How does a small protein hold on to a surface where methionines, prolines and aromatic rings lie beside aspartates and glutamines? Covering nonpolar groups releases ordered water, but covering polar ones is costly unless their hydrogen bonds are replaced. That is the problem posed by the strands and loops of this site on a bacterial DUF1579 domain-containing protein.

Here is the target: MDQRCGVPKPDPARPPPPRHHREDEKMQVEQQAEHRWLMRLLGEWDSTGQCTAGPDTAEMRGRESVRALGDIWVLCEGEGEMPGGGQARMLMTLGYDPAQGCFLGSFAGSMMTHLWTYRGQLRGDTLLLDTEGPDFQGGTARYQDIIRLEGDDTRHMTSRMALPDGSWQEVMRATFRRRA

And here is the starting minibinder, 93 residues long: GGFSPEYLLYLLVGAIKKDPKNAKKILESTLKLPDKPLYLANGGKEYPHTISEVYEKSKDEEEFVKTLKKEFKMPANLAKQLFEAHKLVEEAQ

Predicted starting complex, target first:
Amino acid sequence: MDQRCGVPKPDPARPPPPRHHREDEKMQVEQQAEHRWLMRLLGEWDSTGQCTAGPDTAEMRGRESVRALGDIWVLCEGEGEMPGGGQARMLMTLGYDPAQGCFLGSFAGSMMTHLWTYRGQLRGDTLLLDTEGPDFQGGTARYQDIIRLEGDDTRHMTSRMALPDGSWQEVMRATFRRRA
Amino acid sequence: GGFSPEYLLYLLVGAIKKDPKNAKKILESTLKLPDKPLYLANGGKEYPHTISEVYEKSKDEEEFVKTLKKEFKMPANLAKQLFEAHKLVEEAQ
């Protein structure tokens, strides 16, 4: 319902258009505030991260390039160190669906076969992304990836896993700084 | 996103290889997730032994993997990575 063609108001001296619907107009998407919030992620970033639930504590350095897809999605291509050497590569997508009133997205990494799918809500400058994934006991757990913007040039990411008792365990955190 | 048991165990094995002097500490801190020693793929009931205790009681990888598959419904590849991590800790001592 919030999607509209940008059809101009008819000129009273001119007959109105014979129709207000065309195939191309159905395919166009009006950018919403939520999409504009996502566009703040665009650009080049350097990152430092830690696995906070596993092996100690060496910071994993990385970089990320974020580009737009149709001004309503962001594509986040990341690359980072792994503690034993080598590189991990990652692809995150994020968008917003006005019809559902929620953020949608996905995450894939070169070191895992599970595709993370997101549904999320924005609270101020903090995007809360709910997802599910494997636990280390052969089952499935709920996770949240939490993205908080701090001005234009810094953002923070925290990942946490729901434990069976209903509490949360942080499993990863990262800071991204815009590359000069 | 960027966290999963496969990724965690990849990090675990790599971290132990990089710092074998601390192998036992690395393994133990990794197995704190979740907060309890063993959680319950088998319908929510606690299993009274830790994964490390299963390693100690298993005669070989095949028995270890079979036990984790049976008791925790753990995929074989994940169980094999846990076995390798414990073996590396043992070798580092």

Every structure and binding effect here is predicted by computer, and none is measured. Each variant is compared with the parent sequence, meaning the best design so far.

## F3Y

F3 lies in the binder's opening loop, with no contacts to read because the starting design has no reliable placement. Would you call F3Y, which adds a hydroxyl, beneficial, detrimental or neutral?

Detrimental, by prediction. The variant has no reliable placement either, so the structure offers no reason, and the starting sequence stays.

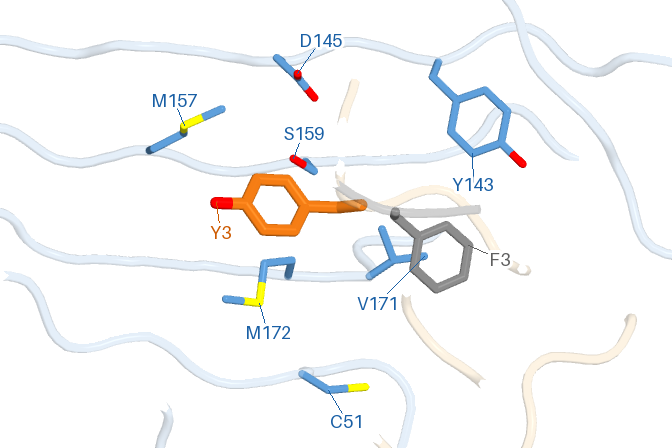
F3Y near target C51, Y143, V171 and M172, with the old side chain gray, the new one orange and target residues blue. Each close-up shows one of several predicted models, with close polar atoms joined by dashes; the text counts only contacts that most of the models share.

## L33F

L33, in the binder's second helix, likewise has no assignable partners. How would you rate L33F, which exchanges a branched side chain for a ring?

Most likely beneficial, with a large predicted gain. The binder now takes a definite position, with F33 against target A53, F136, M161, L163 and Q169. The broad ring probably spans this mostly nonpolar patch better than leucine can. L33F joins the parent sequence.

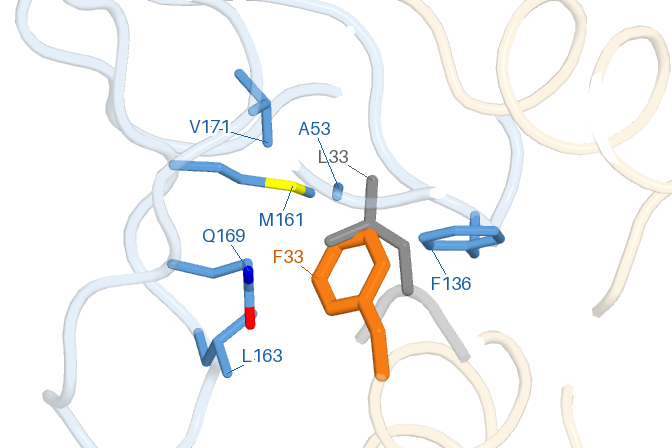
L33F among target A53, F136, M161, L163, Q169 and V171.

## F72I

In the binder's fourth helix, F72 hydrogen-bonds through its backbone to target Q137. Is binding tighter or looser after F72I?

Far looser, the prediction says, and the complex is no longer well defined. Isoleucine has the same backbone groups, so that hydrogen bond does not explain the loss. F72 stays.

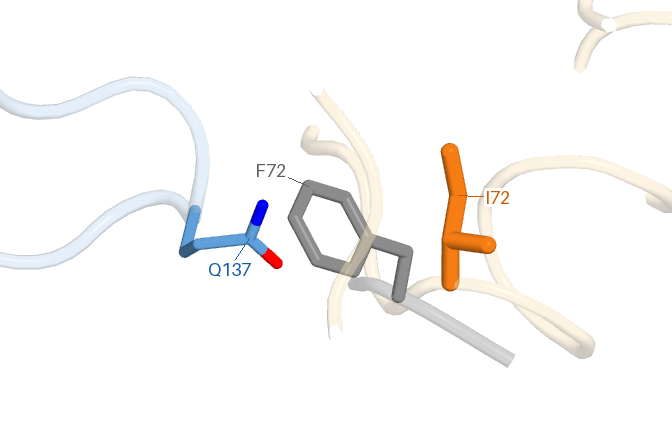
F72I beside target Q137.

## F72P

Now F72P puts proline where the binder's backbone meets target Q137. Is that affinity-enhancing, affinity-reducing or affinity-neutral?

Strongly affinity-reducing, as computed. P72 only grazes Q137, and the hydrogen bond is gone. The binder's first helix also changes partners, with L8 leaving target A53 and L9 reaching target F136. Proline restricts the backbone and has no amide hydrogen, so it may distort the fourth helix and shift the whole fit.

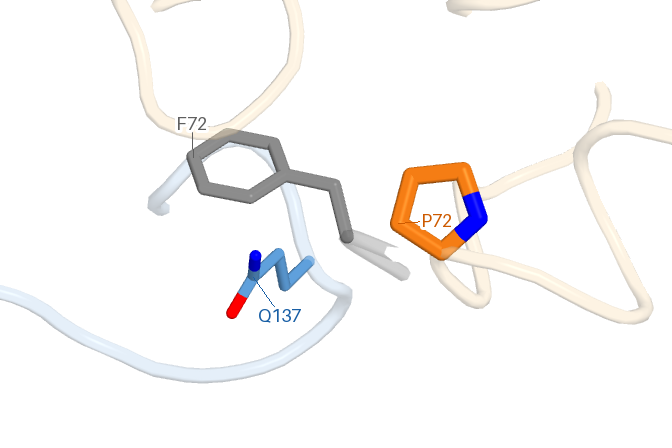
F72P with target Q137.

## L8P

Binder L8 rests on target A53 and F136 from within the first helix. Does the binder do better with L8P?

No, it is predicted to bind far worse, and no dependable arrangement remains. Proline probably disrupts the helix while also removing leucine's nonpolar reach.

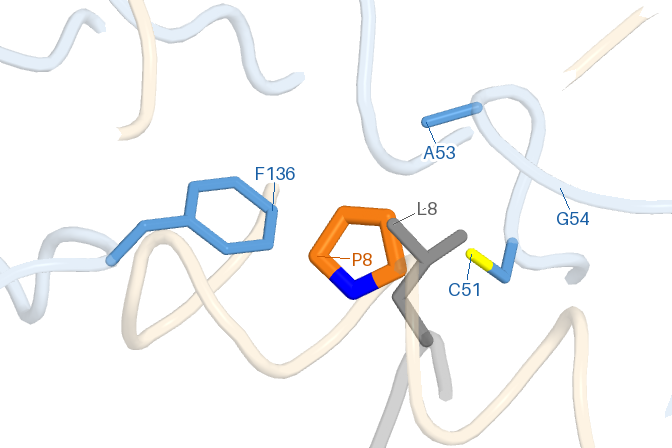
L8P laid onto the earlier design's pose, near target C51, A53, G54 and F136.

## T30E

T30, in the binder's second helix, brushes target G54 and P55. Which label fits T30E: beneficial, detrimental or neutral?

Detrimental, by a wide predicted margin. The binder's position becomes uncertain. A likely reason is that glycine and proline offer no countercharge for a longer, negative side chain that prefers to stay in water.

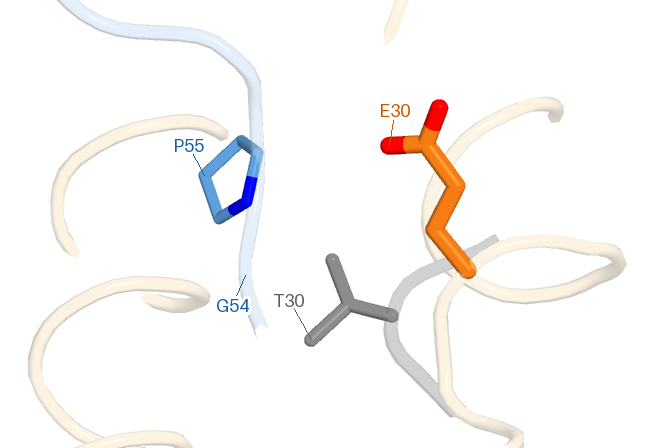
T30E superimposed on the earlier design's pose, beside target G54 and P55.

## G1S

The binder's first residue, G1, makes backbone hydrogen bonds to target Y118 and D145. How does G1S rate as a modification?

Very harmful, most likely, according to the prediction. Yet S1 keeps both bonds, adds one to target W116, and lies against W116 and Y143. Farther away, binder T30 gains target P55, while binder L40 loses target P164 and D165. Making room for serine may tilt the binder, so that local gains come at a distant cost.

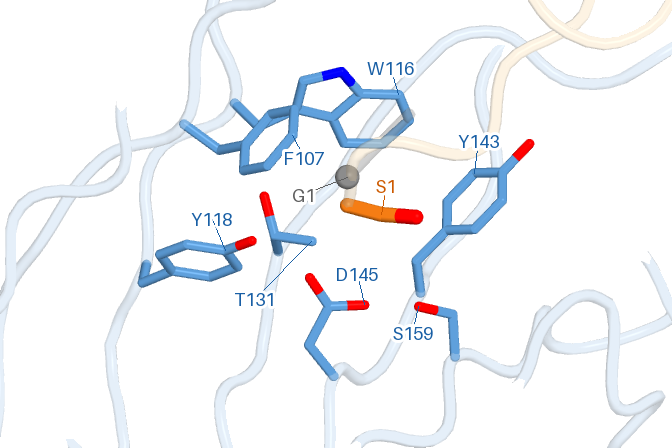
G1S among target W116, Y118, Y143 and D145.

## P34V

Binder P34 sits in the second helix, against target F136. Should we expect tighter or looser binding after P34V?

Tighter, in the model. V34 still contacts F136. Binder Y7 and Y10 gain target M82, and binder T30 settles onto target P55. In exchange, binder S4 leaves target P134, binder L8 leaves target A53, and Y10 loses its hydrogen bond to the backbone of target P83. Removing proline may let the helix seat more comfortably while keeping a compact nonpolar contact. The parent sequence now carries L33F and P34V.

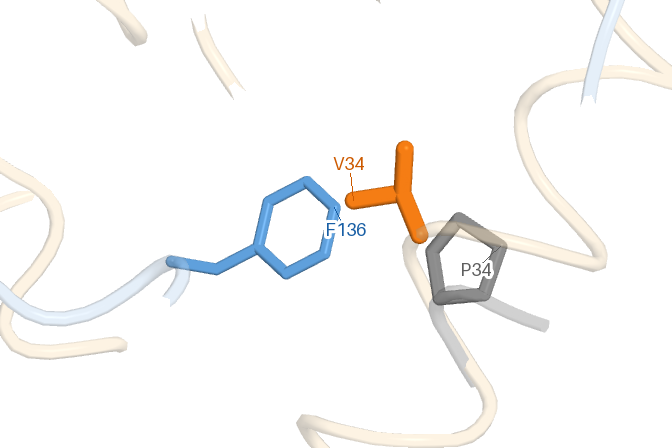
P34V next to target F136.

## L9F

L9, in the binder's first helix, has no lasting contact with the target. Does L9F enhance affinity, reduce it or leave it alone?

Predicted affinity hardly moves. F9 reaches target F136, and binder I26 and P37 gain target P55 and L163 respectively, but binder A41 leaves target P164. F136 already has several partners, so another may add little. L9 stays.

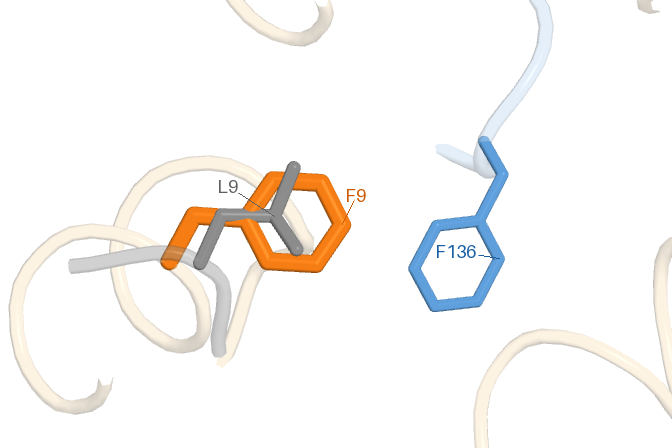
L9F near target F136.

## L8F

In the current parent sequence, binder L8 leans on target F136. Does L8F make the binder hold on better?

No, the prediction is about the same. F8 keeps F136 and adds target C51, A53 and G54, while binder L11 loses C51 and binder Y7 moves from target M82 to M112. The ring seems to redistribute packing without improving it, and it is not carried forward.

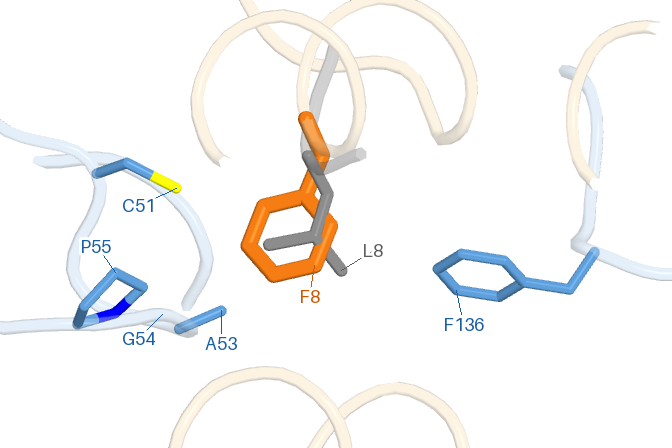
L8F with target C51, A53, G54 and F136.

## G2A

G2, in the binder's opening loop, makes glancing contact with target F107, M111, M112 and W116. Is the extra methyl of G2A beneficial, detrimental or neutral?

Neutral, as modelled. A2 only skims F107 and M112, while binder F3 loses target Y143 and binder Y7 loses target M82. The methyl apparently fits without finding useful packing, so G2 remains.

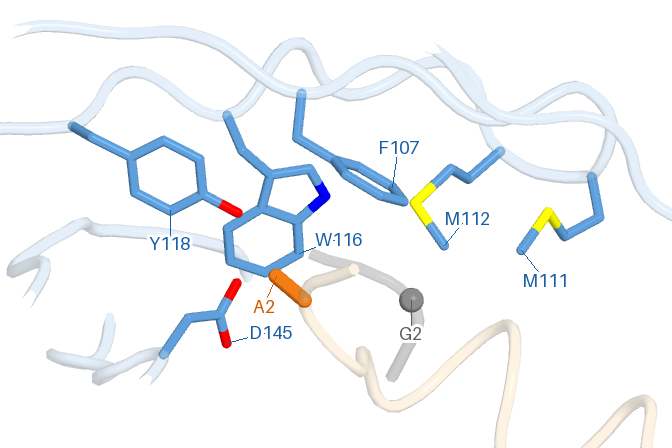
G2A near target F107, M111, M112 and W116.

## L8P with V34 present

L8P returns, again replacing a leucine that contacts target F136, but now in a binder carrying V34. How would you rate it here?

Most likely harmful, with a large computed loss. P8 contacts target A53 instead of F136. Its neighbours shift too: binder P5 moves from target P134 to Y143, and binder L11 leaves target C51. Since phenylalanine is tolerated here and proline fails in both backgrounds, a disturbed helix is a plausible cause.

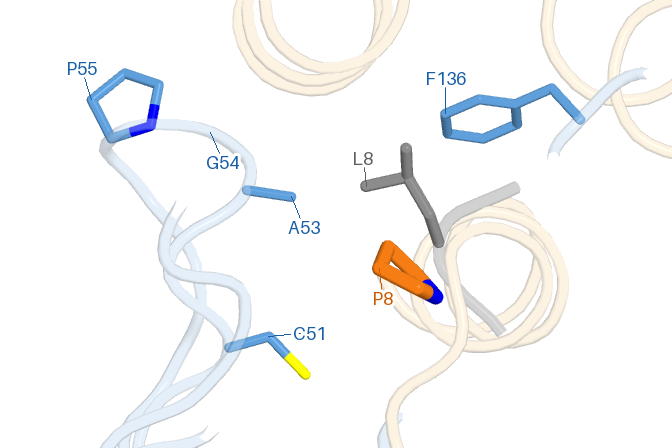
L8P beside target C51, A53, G54, P55 and F136.

## Y10Q

Y10, in the binder's first helix, lies against target M82. Will Y10Q, which trades the ring for an amide, tighten or loosen binding?

Neither, really, by prediction. Q10 scarcely reaches target M82 and P83, but binder Y7 shifts from M82 to P83, and binder L11 and I26 gain target P55. The ring's contact may be minor or easily compensated. The parent sequence keeps Y10.

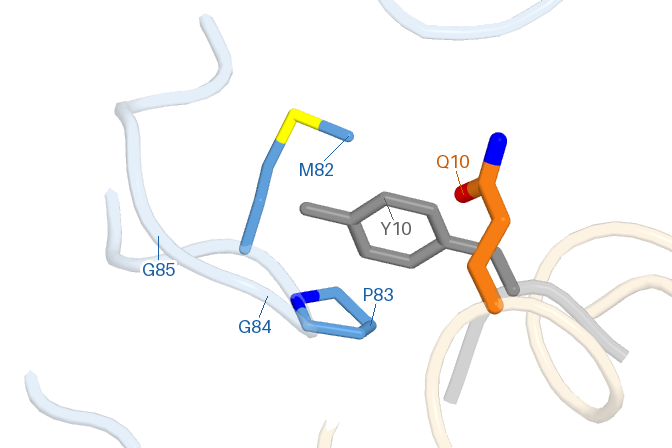
Y10Q alongside target M82, P83, G84 and G85.

## F72I with V34 present

Binder F72 still makes its backbone hydrogen bond to target Q137. With V34 in place, is F72I affinity-enhancing, affinity-reducing or affinity-neutral?

Affinity-neutral in this prediction, and it is not kept. I72 retains the bond, binder Y47 adds another to Q137, and binder I26 meets target P55. The same mutation is very damaging without V34, which suggests that the newer parent sequence is more tolerant. A mutation's effect can depend on its background.

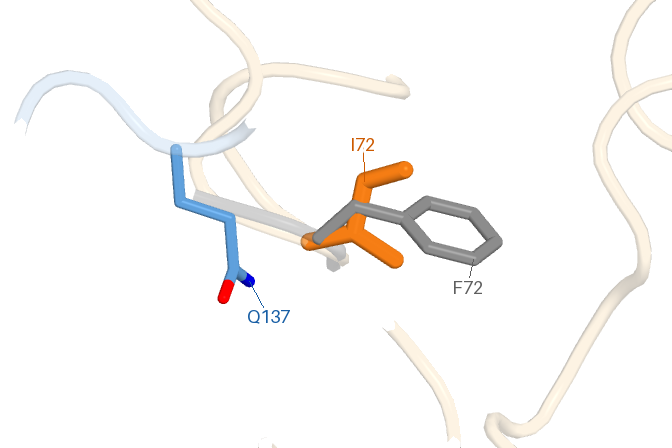
F72I and the nearby target residue Q137.

## L11Y

L11, in the binder's first helix, contacts target C51 and P83. Is the target bound better with L11Y?

No, modelled binding is about the same. Y11 keeps both partners, adds target A58 and M60, and hydrogen-bonds to the A58 backbone. Among other shifts, however, binder A15 and T30 lose target P55. Such losses, plus the cost of taking a hydroxyl out of water, may cancel the gains. L11 stays.

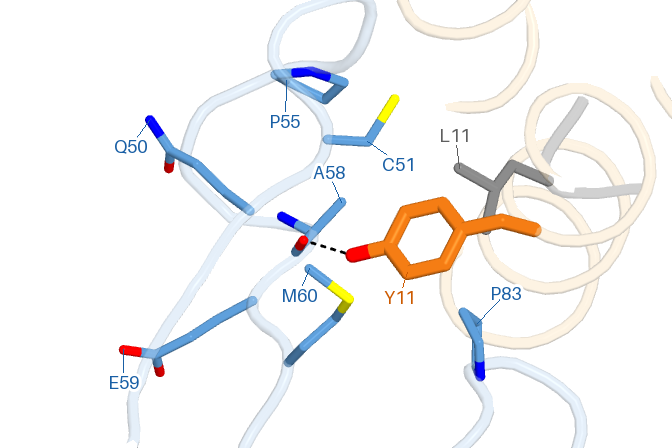
L11Y among target C51, A58, M60 and P83.

## P5L

Near the start of the binder's first helix, P5 fits against target P134, D135 and F136. Which label would you choose for P5L: beneficial, detrimental or neutral?

Detrimental, the calculation says. L5 keeps all three partners and some contacts appear elsewhere, but binder F3, L8 and A41 lose target Y143, F136 and P164 respectively. Proline often suits a helix's first turn, and its compact ring may help position the neighbouring residues.

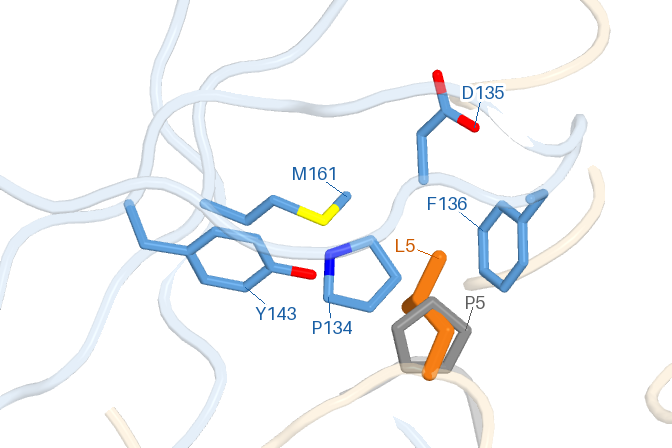
P5L facing target P134, D135 and F136.

## V34W

Binder V34 rests on target F136. How would you rate V34W, which offers that ring an aromatic partner?

Most likely harmful to predicted binding. W34 still contacts F136, but binder L8 no longer does, and binder A41 leaves target P164. Gains such as binder P37 meeting target L163 evidently do not compensate. Tryptophan may crowd a surface that several side chains share, and V34 stays.

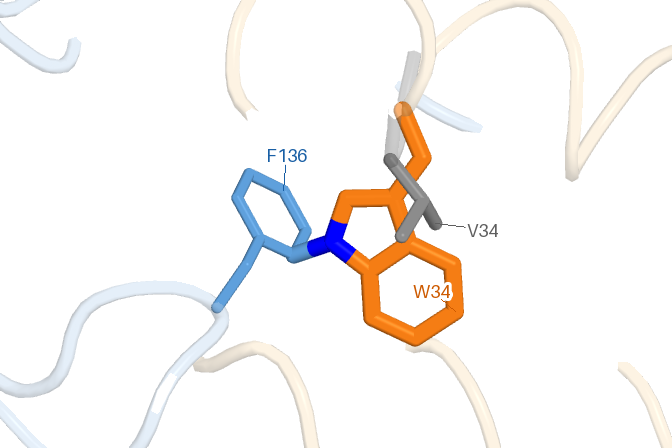
V34W beside target F136.

## P5M

Return to binder P5 and its partners, target P134, D135 and F136. Is binding tighter or looser with the long, flexible side chain of P5M?

Looser, as predicted. M5 keeps D135 and F136, gives up P134, and extends to target M161 and V171. Meanwhile binder F3 loses target C51, Y143 and V171. Methionine may intrude on the space of F3 and, like leucine, it lacks proline's backbone restraint. P5 stays.

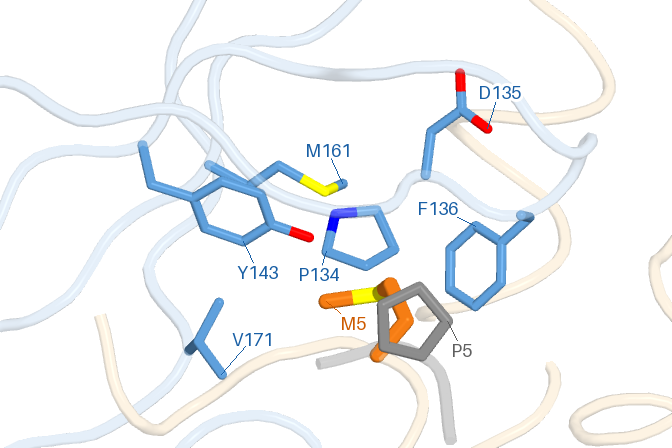
P5M with target P134, D135, F136, M161 and V171.

## The design and its site

The best design overall carries L33F and P34V, and is predicted to bind far better than the start, with a well-defined interface.

Its sequence is: GGFSPEYLLYLLVGAIKKDPKNAKKILESTLKFVDKPLYLANGGKEYPHTISEVYEKSKDEEEFVKTLKKEFKMPANLAKQLFEAHKLVEEAQ

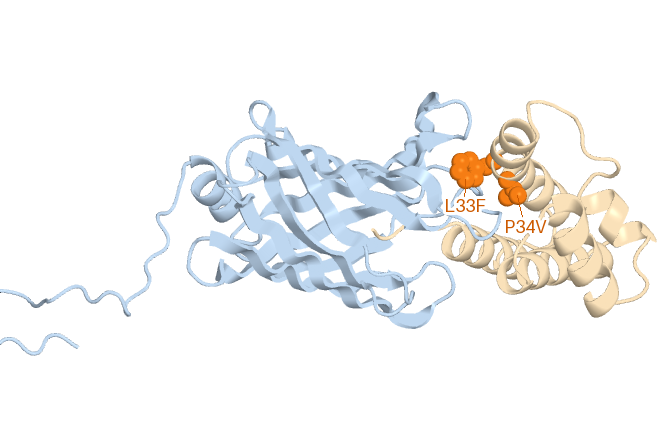
The whole final complex, with the target pale blue, the binder pale orange and the changed side chains, F33 and V34, as orange spheres.

So what does this target want? The predictions favor a nonpolar cluster around target F136, supplied by binder P5, L8, F33, V34, P37 and L78. Within it they favor an aromatic ring at 33, compact valine over proline or tryptophan at 34, proline at 5, and either leucine or phenylalanine at 8.

Around that cluster, the modelled binder keeps glycine at 1 for backbone bonds to target Y118 and D145, and phenylalanine at 3 against target C51, Y143, V171 and M172. Binder L11 covers target C51 and P83, binder L40 covers target L163 through D165, and the binder's backbone at 72 bonds to target Q137.

The predictions argue against proline at binder positions 8 and 72, glutamate at 30, serine at 1 and, in the starting background at least, tyrosine at 3. Positions 2, 9, 10 and 11 accept the mutations tried without benefit. Above all, they favor judging a side chain by the whole interface, because contacts gained at one position often come with losses at another.